# Mutating a minibinder against a Death-on-curing family protein

The target was a Death-on-curing family protein from Verrucomicrobiota, possibly a single domain of it, and the binder was a helical miniprotein of 73 residues.

Target sequence: MSEPIFLSFAEVQTLHVLSLQRYGGLHGIRDQGGVESAVEQPKNTFYYGGGDLFDVAAAYAFHIAQAQAFLDGNKRTGLAAALAFLERNNLVALYEWEELYRVMIEIAERRCGKEALAEIFRAAFPTGSGLLE

Starting design: MKLTEEQRRLKQKLNKQIVFAQWVDEEAEKRDPGPRERFEKALARIKEILAKAGENSIEALEEAIRILEEALQ

Structure prediction before any mutation:
Amino acid sequence: MSEPIFLSFAEVQTLHVLSLQRYGGLHGIRDQGGVESAVEQPKNTFYYGGGDLFDVAAAYAFHIAQAQAFLDGNKRTGLAAALAFLERNNLVALYEWEELYRVMIEIAERRCGKEALAEIFRAAFPTGSGLLE
Amino acid sequence: MKLTEEQRRLKQKLNKQIVFAQWVDEEAEKRDPGPRERFEKALARIKEILAKAGENSIEALEEAIRILEEALQ
Repeated sequence: MSEPIFLSFAEVQTLHVLSLQRYGGLHGIRDQGGVESAVEQPKNTFYYGGGDLFDVAAAYAFHIAQAQAFLDGNKRTGLAAALAFLERNNLVALYEWEELYRVMIEIAERRCGKEALAEIFRAAFPTGSGLLE
Repeated sequence: MKLTEEQRRLKQKLNKQIVFAQWVDEEAEKRDPGPRERFEKALARIKEILAKAGENSIEALEEAIRILEEALQ
């Protein structure tokens, strides 16, 4: 059993820049500390919250999207970070993309928690895939 | 599942790009409405191509990805 490979702040910032280059929007950070805090929260989900890899991925998406610490592309960057985390940890699947779209909007509008997103990720994989035991 | 690994990869790439492109910031659209217009035209053409060739056609999926990528430039 190994520890998850977490994303660095620099990697999340790279995902943000690439997302803006691809899909448009204003470059820039509104709140540097907010980005840094959002990138660190997934570690707490794993080490202190008892979360599996899907809970950690959802924490990336949730905290980045809700922090609104980038000028544009907070939802896109949040979901991209979640997917990059899963991929780094050898979890790649076909997702229900329209469901991800809706849930990310609801997260950004504070109507949905990260647990709903974790279940969408988890459902794309065989039972037990997100455990490191 | 009847899809090959390549078909799965291409469908995943296309569907992901569509989702990411659909998140148009309202203020970004006010600054430049062209991207939304190009995206919507690209989607209509992609649907036509996939309906004609089949949604799992590798060639059609590759063309759909090119059309979307071009529209996003």

The starting design lay against the target mainly through its first helix. Near one end, binder Gln12 hydrogen-bonded to target Trp97 and to the backbone of target Ala93 and Tyr95, while binder Asn15, Lys16 and Val19 rested on that same tryptophan. In the middle, binder Phe20 met target Tyr23, Arg76, Leu79 and Ala80, and binder Trp23 met target Lys75, Arg76, Leu79, Tyr101 and Met104. Farther along, binder Asp25 and Arg31 approached target Asp72. From the third helix, binder Glu69 paired with target Arg22, and binder Leu72 touched target Tyr23.

All structures and effects on binding here were computed, not measured. Each mutant was built on the best design so far and compared with it. Mutations are always in the binder, and were carried forward only where stated.

1. Ala21 to Gln and Asp25 to Glu together lowered predicted affinity. Ala21 had sat against target Tyr23, and Asp25 close to the like charge of target Asp72. Glutamine needs more room than alanine, and glutamate keeps the negative charge, but the mutant could not be placed reliably on the target, so the cause stayed uncertain.

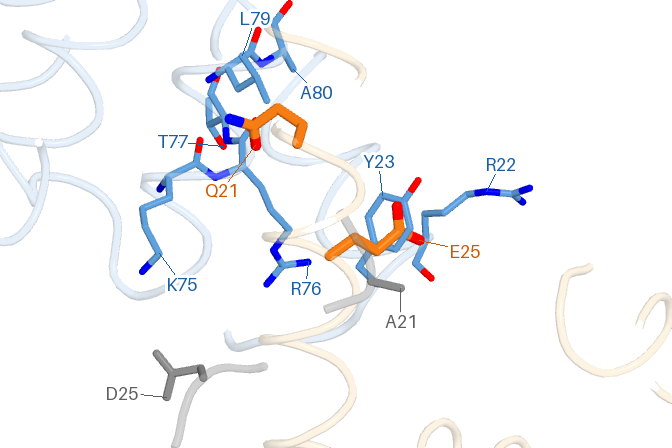
Ala21 to Gln and Asp25 to Glu, laid onto the earlier pose near target Arg22, Tyr23 and Arg76, with old side chains gray, new ones orange and target residues blue. These views use one predicted model apiece and draw its polar contacts as dashes; the description keeps to bonds found in a majority of the models.

2. With Val19 to Asp and Trp23 to Met, predicted affinity was lower. No trustworthy binding pose emerged. Val19 had lain against target Trp97 and Tyr101, where a carboxylate would probably give up water without finding a charged partner. Methionine also offered less surface than tryptophan, so either mutation could have contributed.

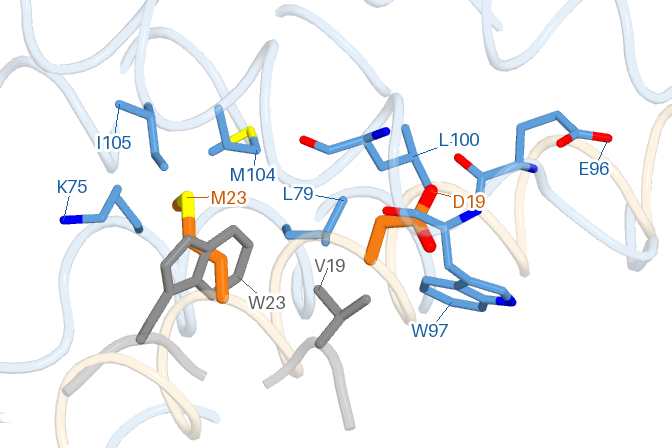
Val19 to Asp and Trp23 to Met, laid onto the earlier pose near target Leu79, Trp97 and Met104.

3. Phe20 to Trp, paired with Glu69 to Trp, gave lower predicted affinity. The mutant's position on the target was uncertain. The larger ring may have fitted poorly among target Tyr23, Arg76, Leu79 and Ala80, and a tryptophan at binder position 69 could not preserve the salt bridge to target Arg22.

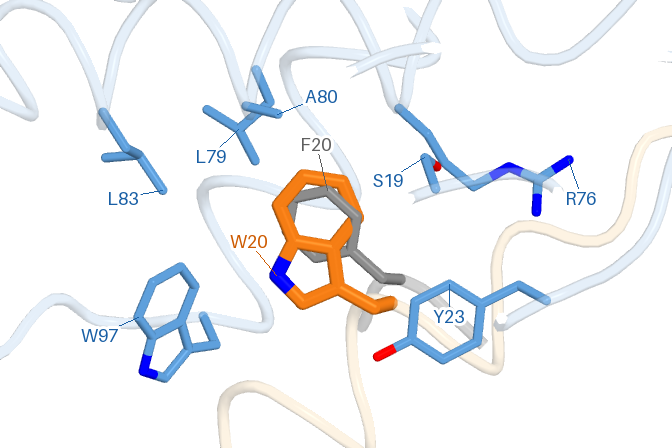
Phe20 to Trp among target Tyr23, Arg76, Leu79 and Leu83.

4. Gln12 to Met and Gln17 to Arg left predicted affinity about the same. Methionine gave up the glutamine's hydrogen bonds and lay against target Val92, Ala93 and Leu94, so nonpolar contact may have compensated. Gln17 had only grazed target Arg22 and Tyr23, and its replacement brought a positive charge near that arginine without an evident net cost.

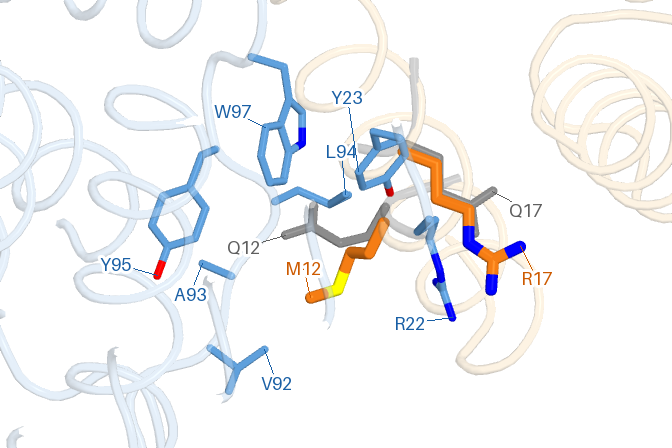
Gln12 to Met and Gln17 to Arg, with target Arg22, Tyr23, Ala93, Leu94 and Trp97.

5. The mutant with Lys16 to Leu and Glu69 to Tyr showed essentially unchanged predicted affinity. Leucine leaned on target Trp97 as lysine had. Tyrosine replaced the salt bridge to target Arg22 with simple packing, and binder Arg31 lost touch with target Leu26. Neither of the original charges appeared essential.

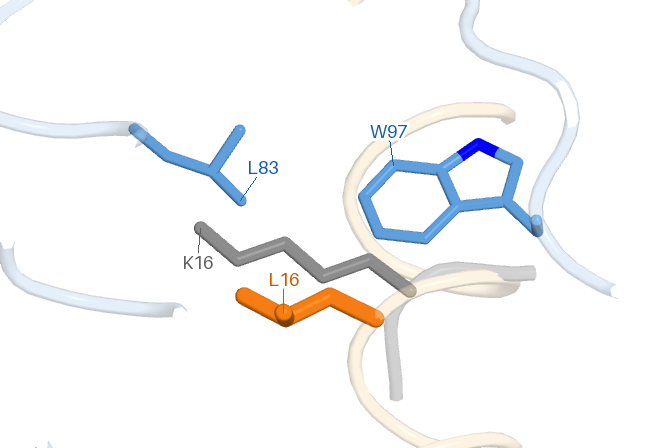
Lys16 to Leu beside target Leu83 and Trp97.

6. Trp23 to Leu and Val24 to Ala made predicted affinity much higher. Leucine kept contact with target Lys75, Arg76 and Tyr101, trading target Leu79 and Met104 for Ile105. Alanine settled against target Tyr23 and Arg76, whereas valine had made no lasting contact. Binder Glu27 gained a salt bridge to target Lys75 and a hydrogen bond to the backbone of target Gly73. It also came near target Asp72, while binder Asp25 moved clear of that like charge. The two smaller side chains plausibly let the helix seat more closely, though their separate effects were unknown. Both were kept, making this the best design so far.

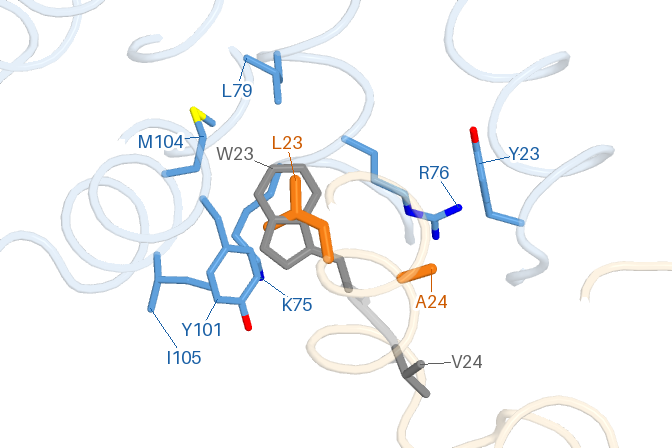
Trp23 to Leu and Val24 to Ala against target Tyr23, Lys75, Arg76, Tyr101 and Ile105.

7. After Phe20 to Trp and Leu23 to Met, predicted affinity was much lower. Tryptophan kept all the phenylalanine's partners, which now included target Leu83, and also reached target Trp97. Methionine lost target Ile105, and binder Gln12 lost its hydrogen bond to target Ala93. The bulkier ring may have nudged the helix out of place; touching more residues does not guarantee a closer fit.

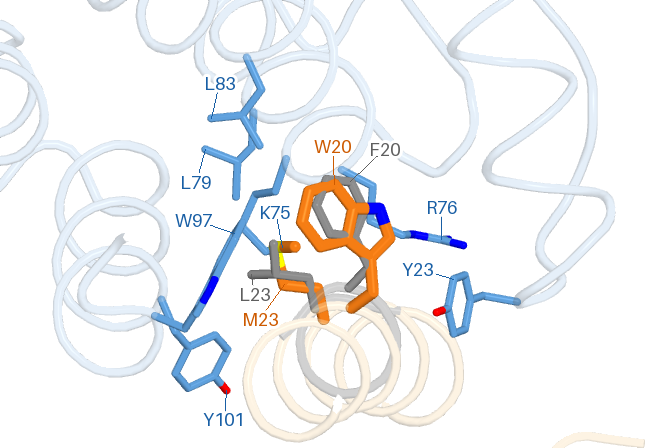
Phe20 to Trp and Leu23 to Met, with target Tyr23, Arg76, Leu79, Trp97 and Tyr101.

8. Asn15 to Ala with Phe20 to Leu sharply lowered predicted affinity. No dependable pose was found. Both mutations shrank side chains that had touched the target, Asn15 at target Trp97 and Phe20 in the pocket around target Leu79, so lost packing was a plausible explanation.

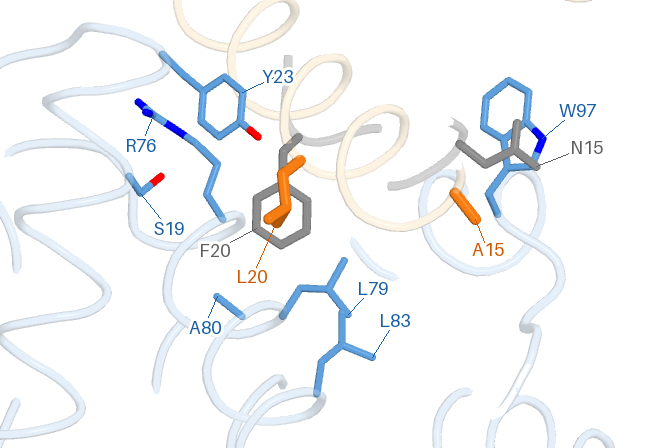
Asn15 to Ala and Phe20 to Leu near target Tyr23, Leu79, Leu83 and Trp97.

9. Leu23 to Ile and Arg31 to Lys made little difference to predicted affinity. Isoleucine held on to target Lys75, Arg76 and Tyr101 but not Ile105, and neither residue at binder position 31 made a stable contact. Binder Glu27 lost both its hydrogen bond to target Gly73 and its unfavorable approach to target Asp72. Either branched side chain seemed to suit binder position 23.

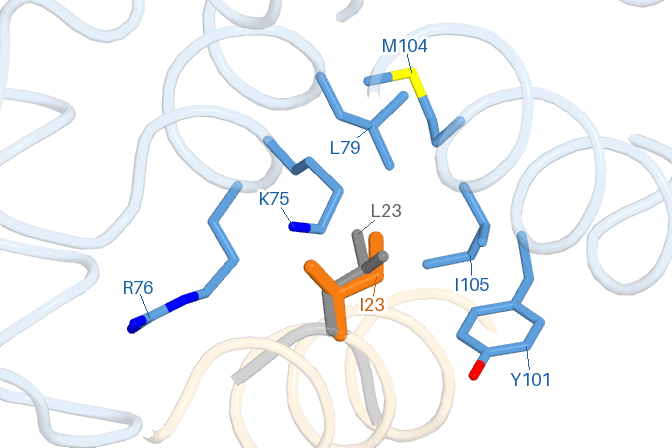
Leu23 to Ile beside target Lys75, Arg76, Tyr101 and Ile105.

10. When Gln12 to Phe was combined with Leu23 to Ala, predicted affinity was far lower. The model gave no convincing placement. A phenyl ring cannot make the glutamine's hydrogen bonds to target Ala93, Tyr95 and Trp97, and alanine was probably too short to fill the leucine's space beside target Tyr101.

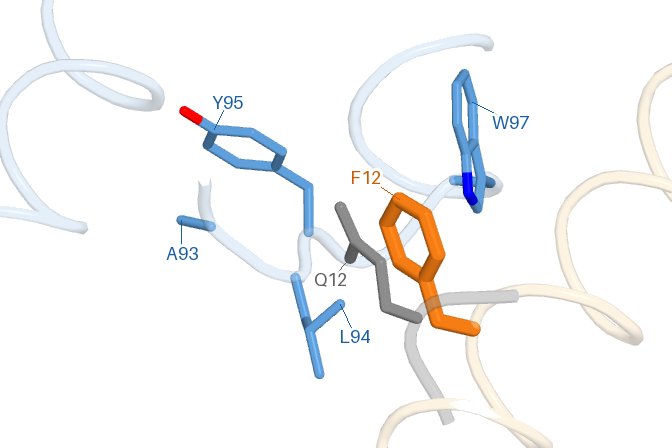
Gln12 to Phe near target Ala93, Leu94, Tyr95 and Trp97.

11. Asn15 to Ser and Val19 to Ile resulted in lower predicted affinity. Serine still touched target Trp97, and isoleucine still touched target Trp97 and Tyr101. The only contact lost was the packing of binder Gln12 on that tryptophan, so the contacts explained little of the drop.

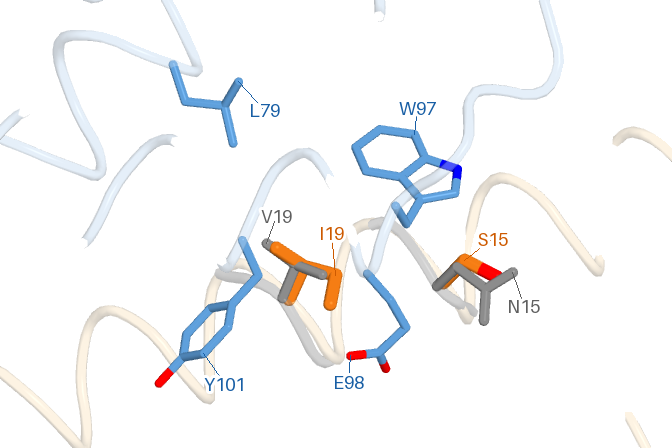
Asn15 to Ser and Val19 to Ile beside target Trp97 and Tyr101.

12. For Val19 to Ala plus Phe20 to Tyr, predicted affinity was much lower. Alanine no longer reached target Tyr101, and tyrosine lost target Arg76 and Leu83. Binder Gln12 and Lys16 stopped packing on target Trp97, although binder Ile18 gained that contact and binder Leu23 reached target Met104. A hydroxyl in a largely nonpolar pocket, next to a shortened side chain, may have shifted the helix.

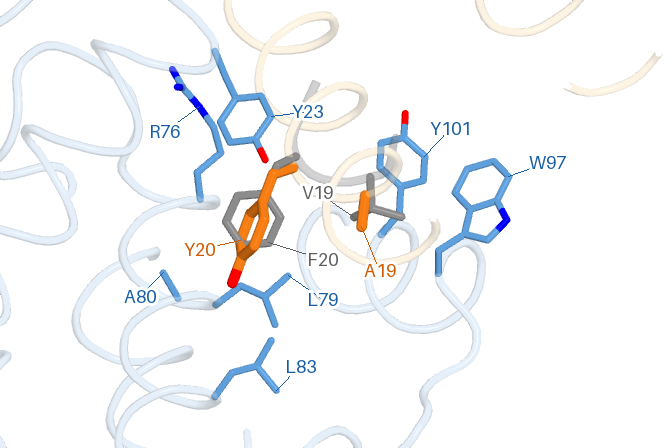
Val19 to Ala and Phe20 to Tyr, with target Tyr23, Leu79, Leu83, Trp97 and Tyr101.

13. Gln12 to Phe, this time with Ala21 to Asp, left predicted affinity far lower. Phenylalanine lay against target Val92, Tyr95 and Trp97 without hydrogen bonds. Since flexible methionine had been tolerated there earlier, the rigid ring may have mattered more than the missing bonds. Aspartate put a charge against target Tyr23, which lost its contact with binder Leu72, offering a second possible cause.

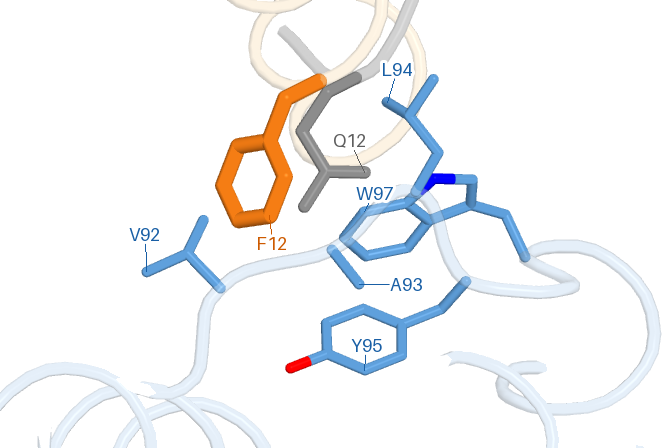
Gln12 to Phe against target Val92, Tyr95 and Trp97.

14. Gln12 to Lys and Glu27 to Gln brought predicted affinity lower. Lysine left the glutamine's hydrogen-bonding site for target Val92 and a salt bridge with target Glu87. Glu27 had formed salt bridges with target Lys75 and Arg76, but neutral glutamine found no lasting partner. Packing shifted along the helix, with binder Val19 exchanging target Tyr101 for Leu79. The new ion pair apparently did not make up for these losses.

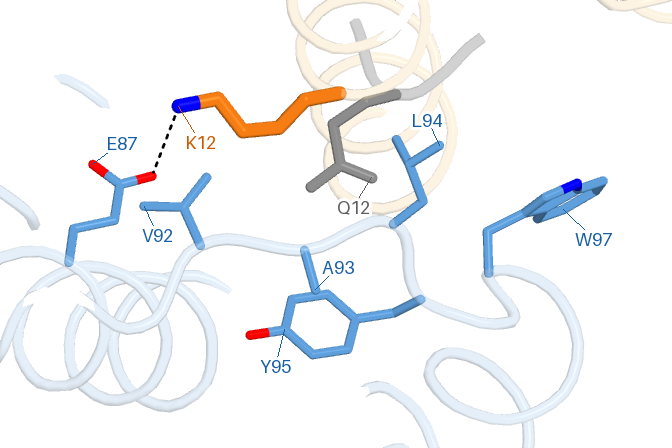
Gln12 to Lys, with target Glu87, Val92, Ala93 and Trp97.

15. The pairing of Phe20 to Leu and Leu23 to Met had lower predicted affinity. Leucine touched only target Tyr23 and Arg76, leaving target Leu79, Ala80 and Leu83. Methionine picked up target Leu79 and Met104 while losing Ile105, and may have partly filled the gap. The drop was milder than in mutant 7, which also carried Met23, suggesting that tryptophan suited binder position 20 even less than leucine in this setting.

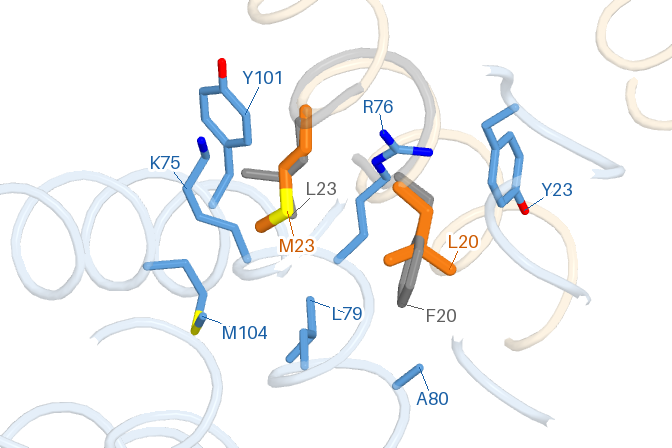
Phe20 to Leu and Leu23 to Met among target Tyr23, Arg76, Leu79 and Met104.

16. With Glu26 to Leu and Leu72 to Ile, predicted affinity held about level. Binder position 26 swapped a hydrogen bond to target Tyr101 for packing on target Ile105, which binder Leu23 no longer touched. Isoleucine kept the contact with target Tyr23, and binder Lys30 came near the like charge of target Lys75. Gains and losses seemed to balance.

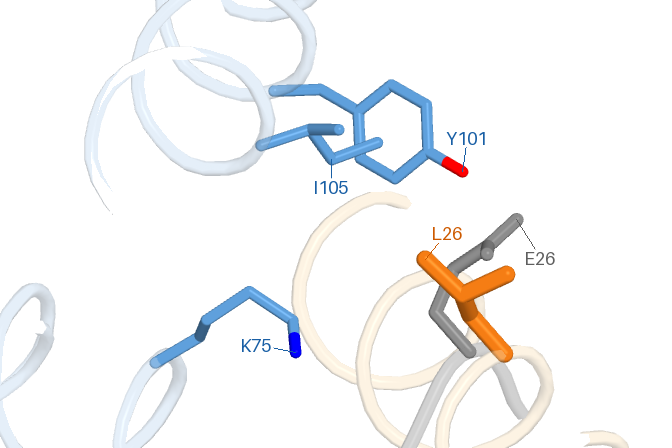
Glu26 to Leu beside target Lys75, Tyr101 and Ile105.

17. Phe20 to His and Glu27 to Lys produced much lower predicted affinity. The smaller, more polar histidine lost target Ala80 and Leu83. Lysine made no steady contact, as might be expected of a positive charge facing target Lys75 and Arg76. Binder Ala24 also lost target Tyr23 and Arg76, while binder Asp25 reached the backbone of target Gly73 and returned toward target Asp72. Both the pocket and the charge pairing appeared disturbed.

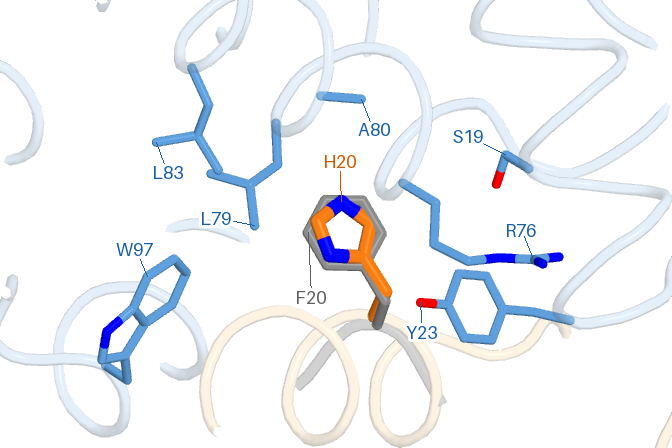
Phe20 to His among target Tyr23, Arg76, Leu79, Ala80 and Leu83.

18. Gln12 to Asn and Gln17 to Met gave higher predicted affinity. Asparagine kept the hydrogen bonds to target Ala93 and Trp97 and the packing on target Leu94 and Trp97, losing the bond to target Tyr95. Methionine, like glutamine, only brushed target Arg22 and Tyr23. Binder Glu27 gained packing and a backbone hydrogen bond at target Arg76, and binder Arg38 bonded to the backbone of target Tyr23. The shorter amide may have let the binder settle, though neither mutation was tested alone. Both were kept.

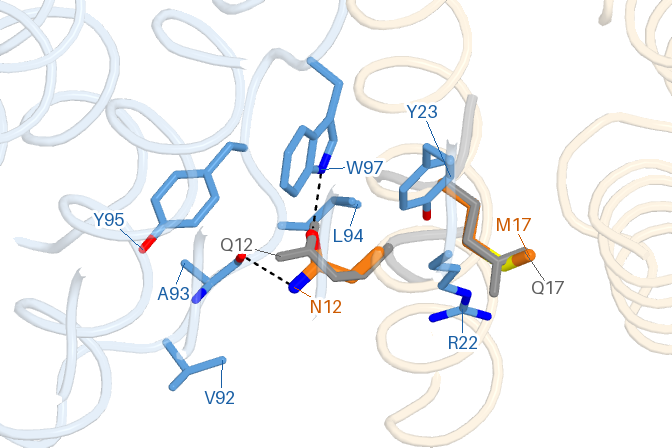
Gln12 to Asn and Gln17 to Met, with target Arg22, Tyr23, Ala93, Leu94 and Trp97.

The best design overall was mutant 18, carrying Gln12 to Asn, Gln17 to Met, Trp23 to Leu and Val24 to Ala. Its predicted affinity was much higher than the starting design's, and its interface was modelled with confidence.

Final design: MKLTEEQRRLKNKLNKMIVFAQLADEEAEKRDPGPRERFEKALARIKEILAKAGENSIEALEEAIRILEEALQ

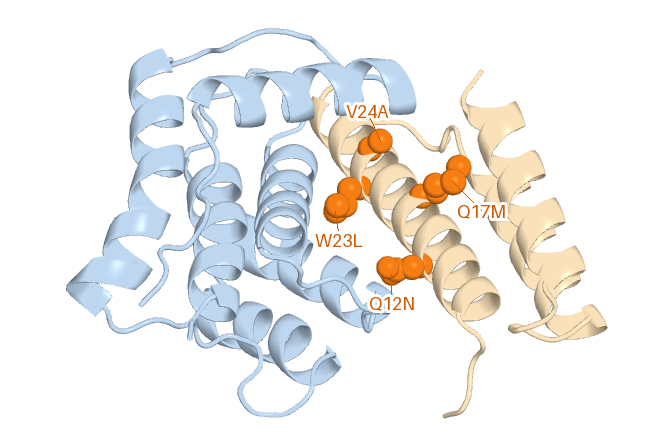
The whole final complex, with the target pale blue, the binder pale orange and the side chains that differ from the start as orange spheres.

The predictions favored one helix running from target Leu94 and Trp97 to target Lys75 and Arg76. Because mutations came in pairs, the preferences at single positions remain inferences. At the center, they favored phenylalanine at binder position 20, in the pocket formed by target Tyr23, Arg76, Leu79, Ala80 and Leu83. Every mutant with Trp, Tyr, Leu or His there had lower predicted affinity. Around it, they favored valine at binder position 19 against target Trp97 and Tyr101, leucine or isoleucine at 23, and alanines at 21 and 24 against target Tyr23.

Toward the ends, the predictions favored amides at binder positions 12 and 15 beside target Trp97, with asparagine at both in the best design, and glutamate at binder position 27 to pair with target Lys75 and Arg76. Binder positions 16, 17, 26, 31, 69 and 72 appeared more forgiving. The choices to avoid, on these predictions, were phenylalanine or lysine at binder position 12, aspartate at 19 or 21, tryptophan with valine at 23 and 24, methionine or alanine at 23, and loss or reversal of the negative charge at 27.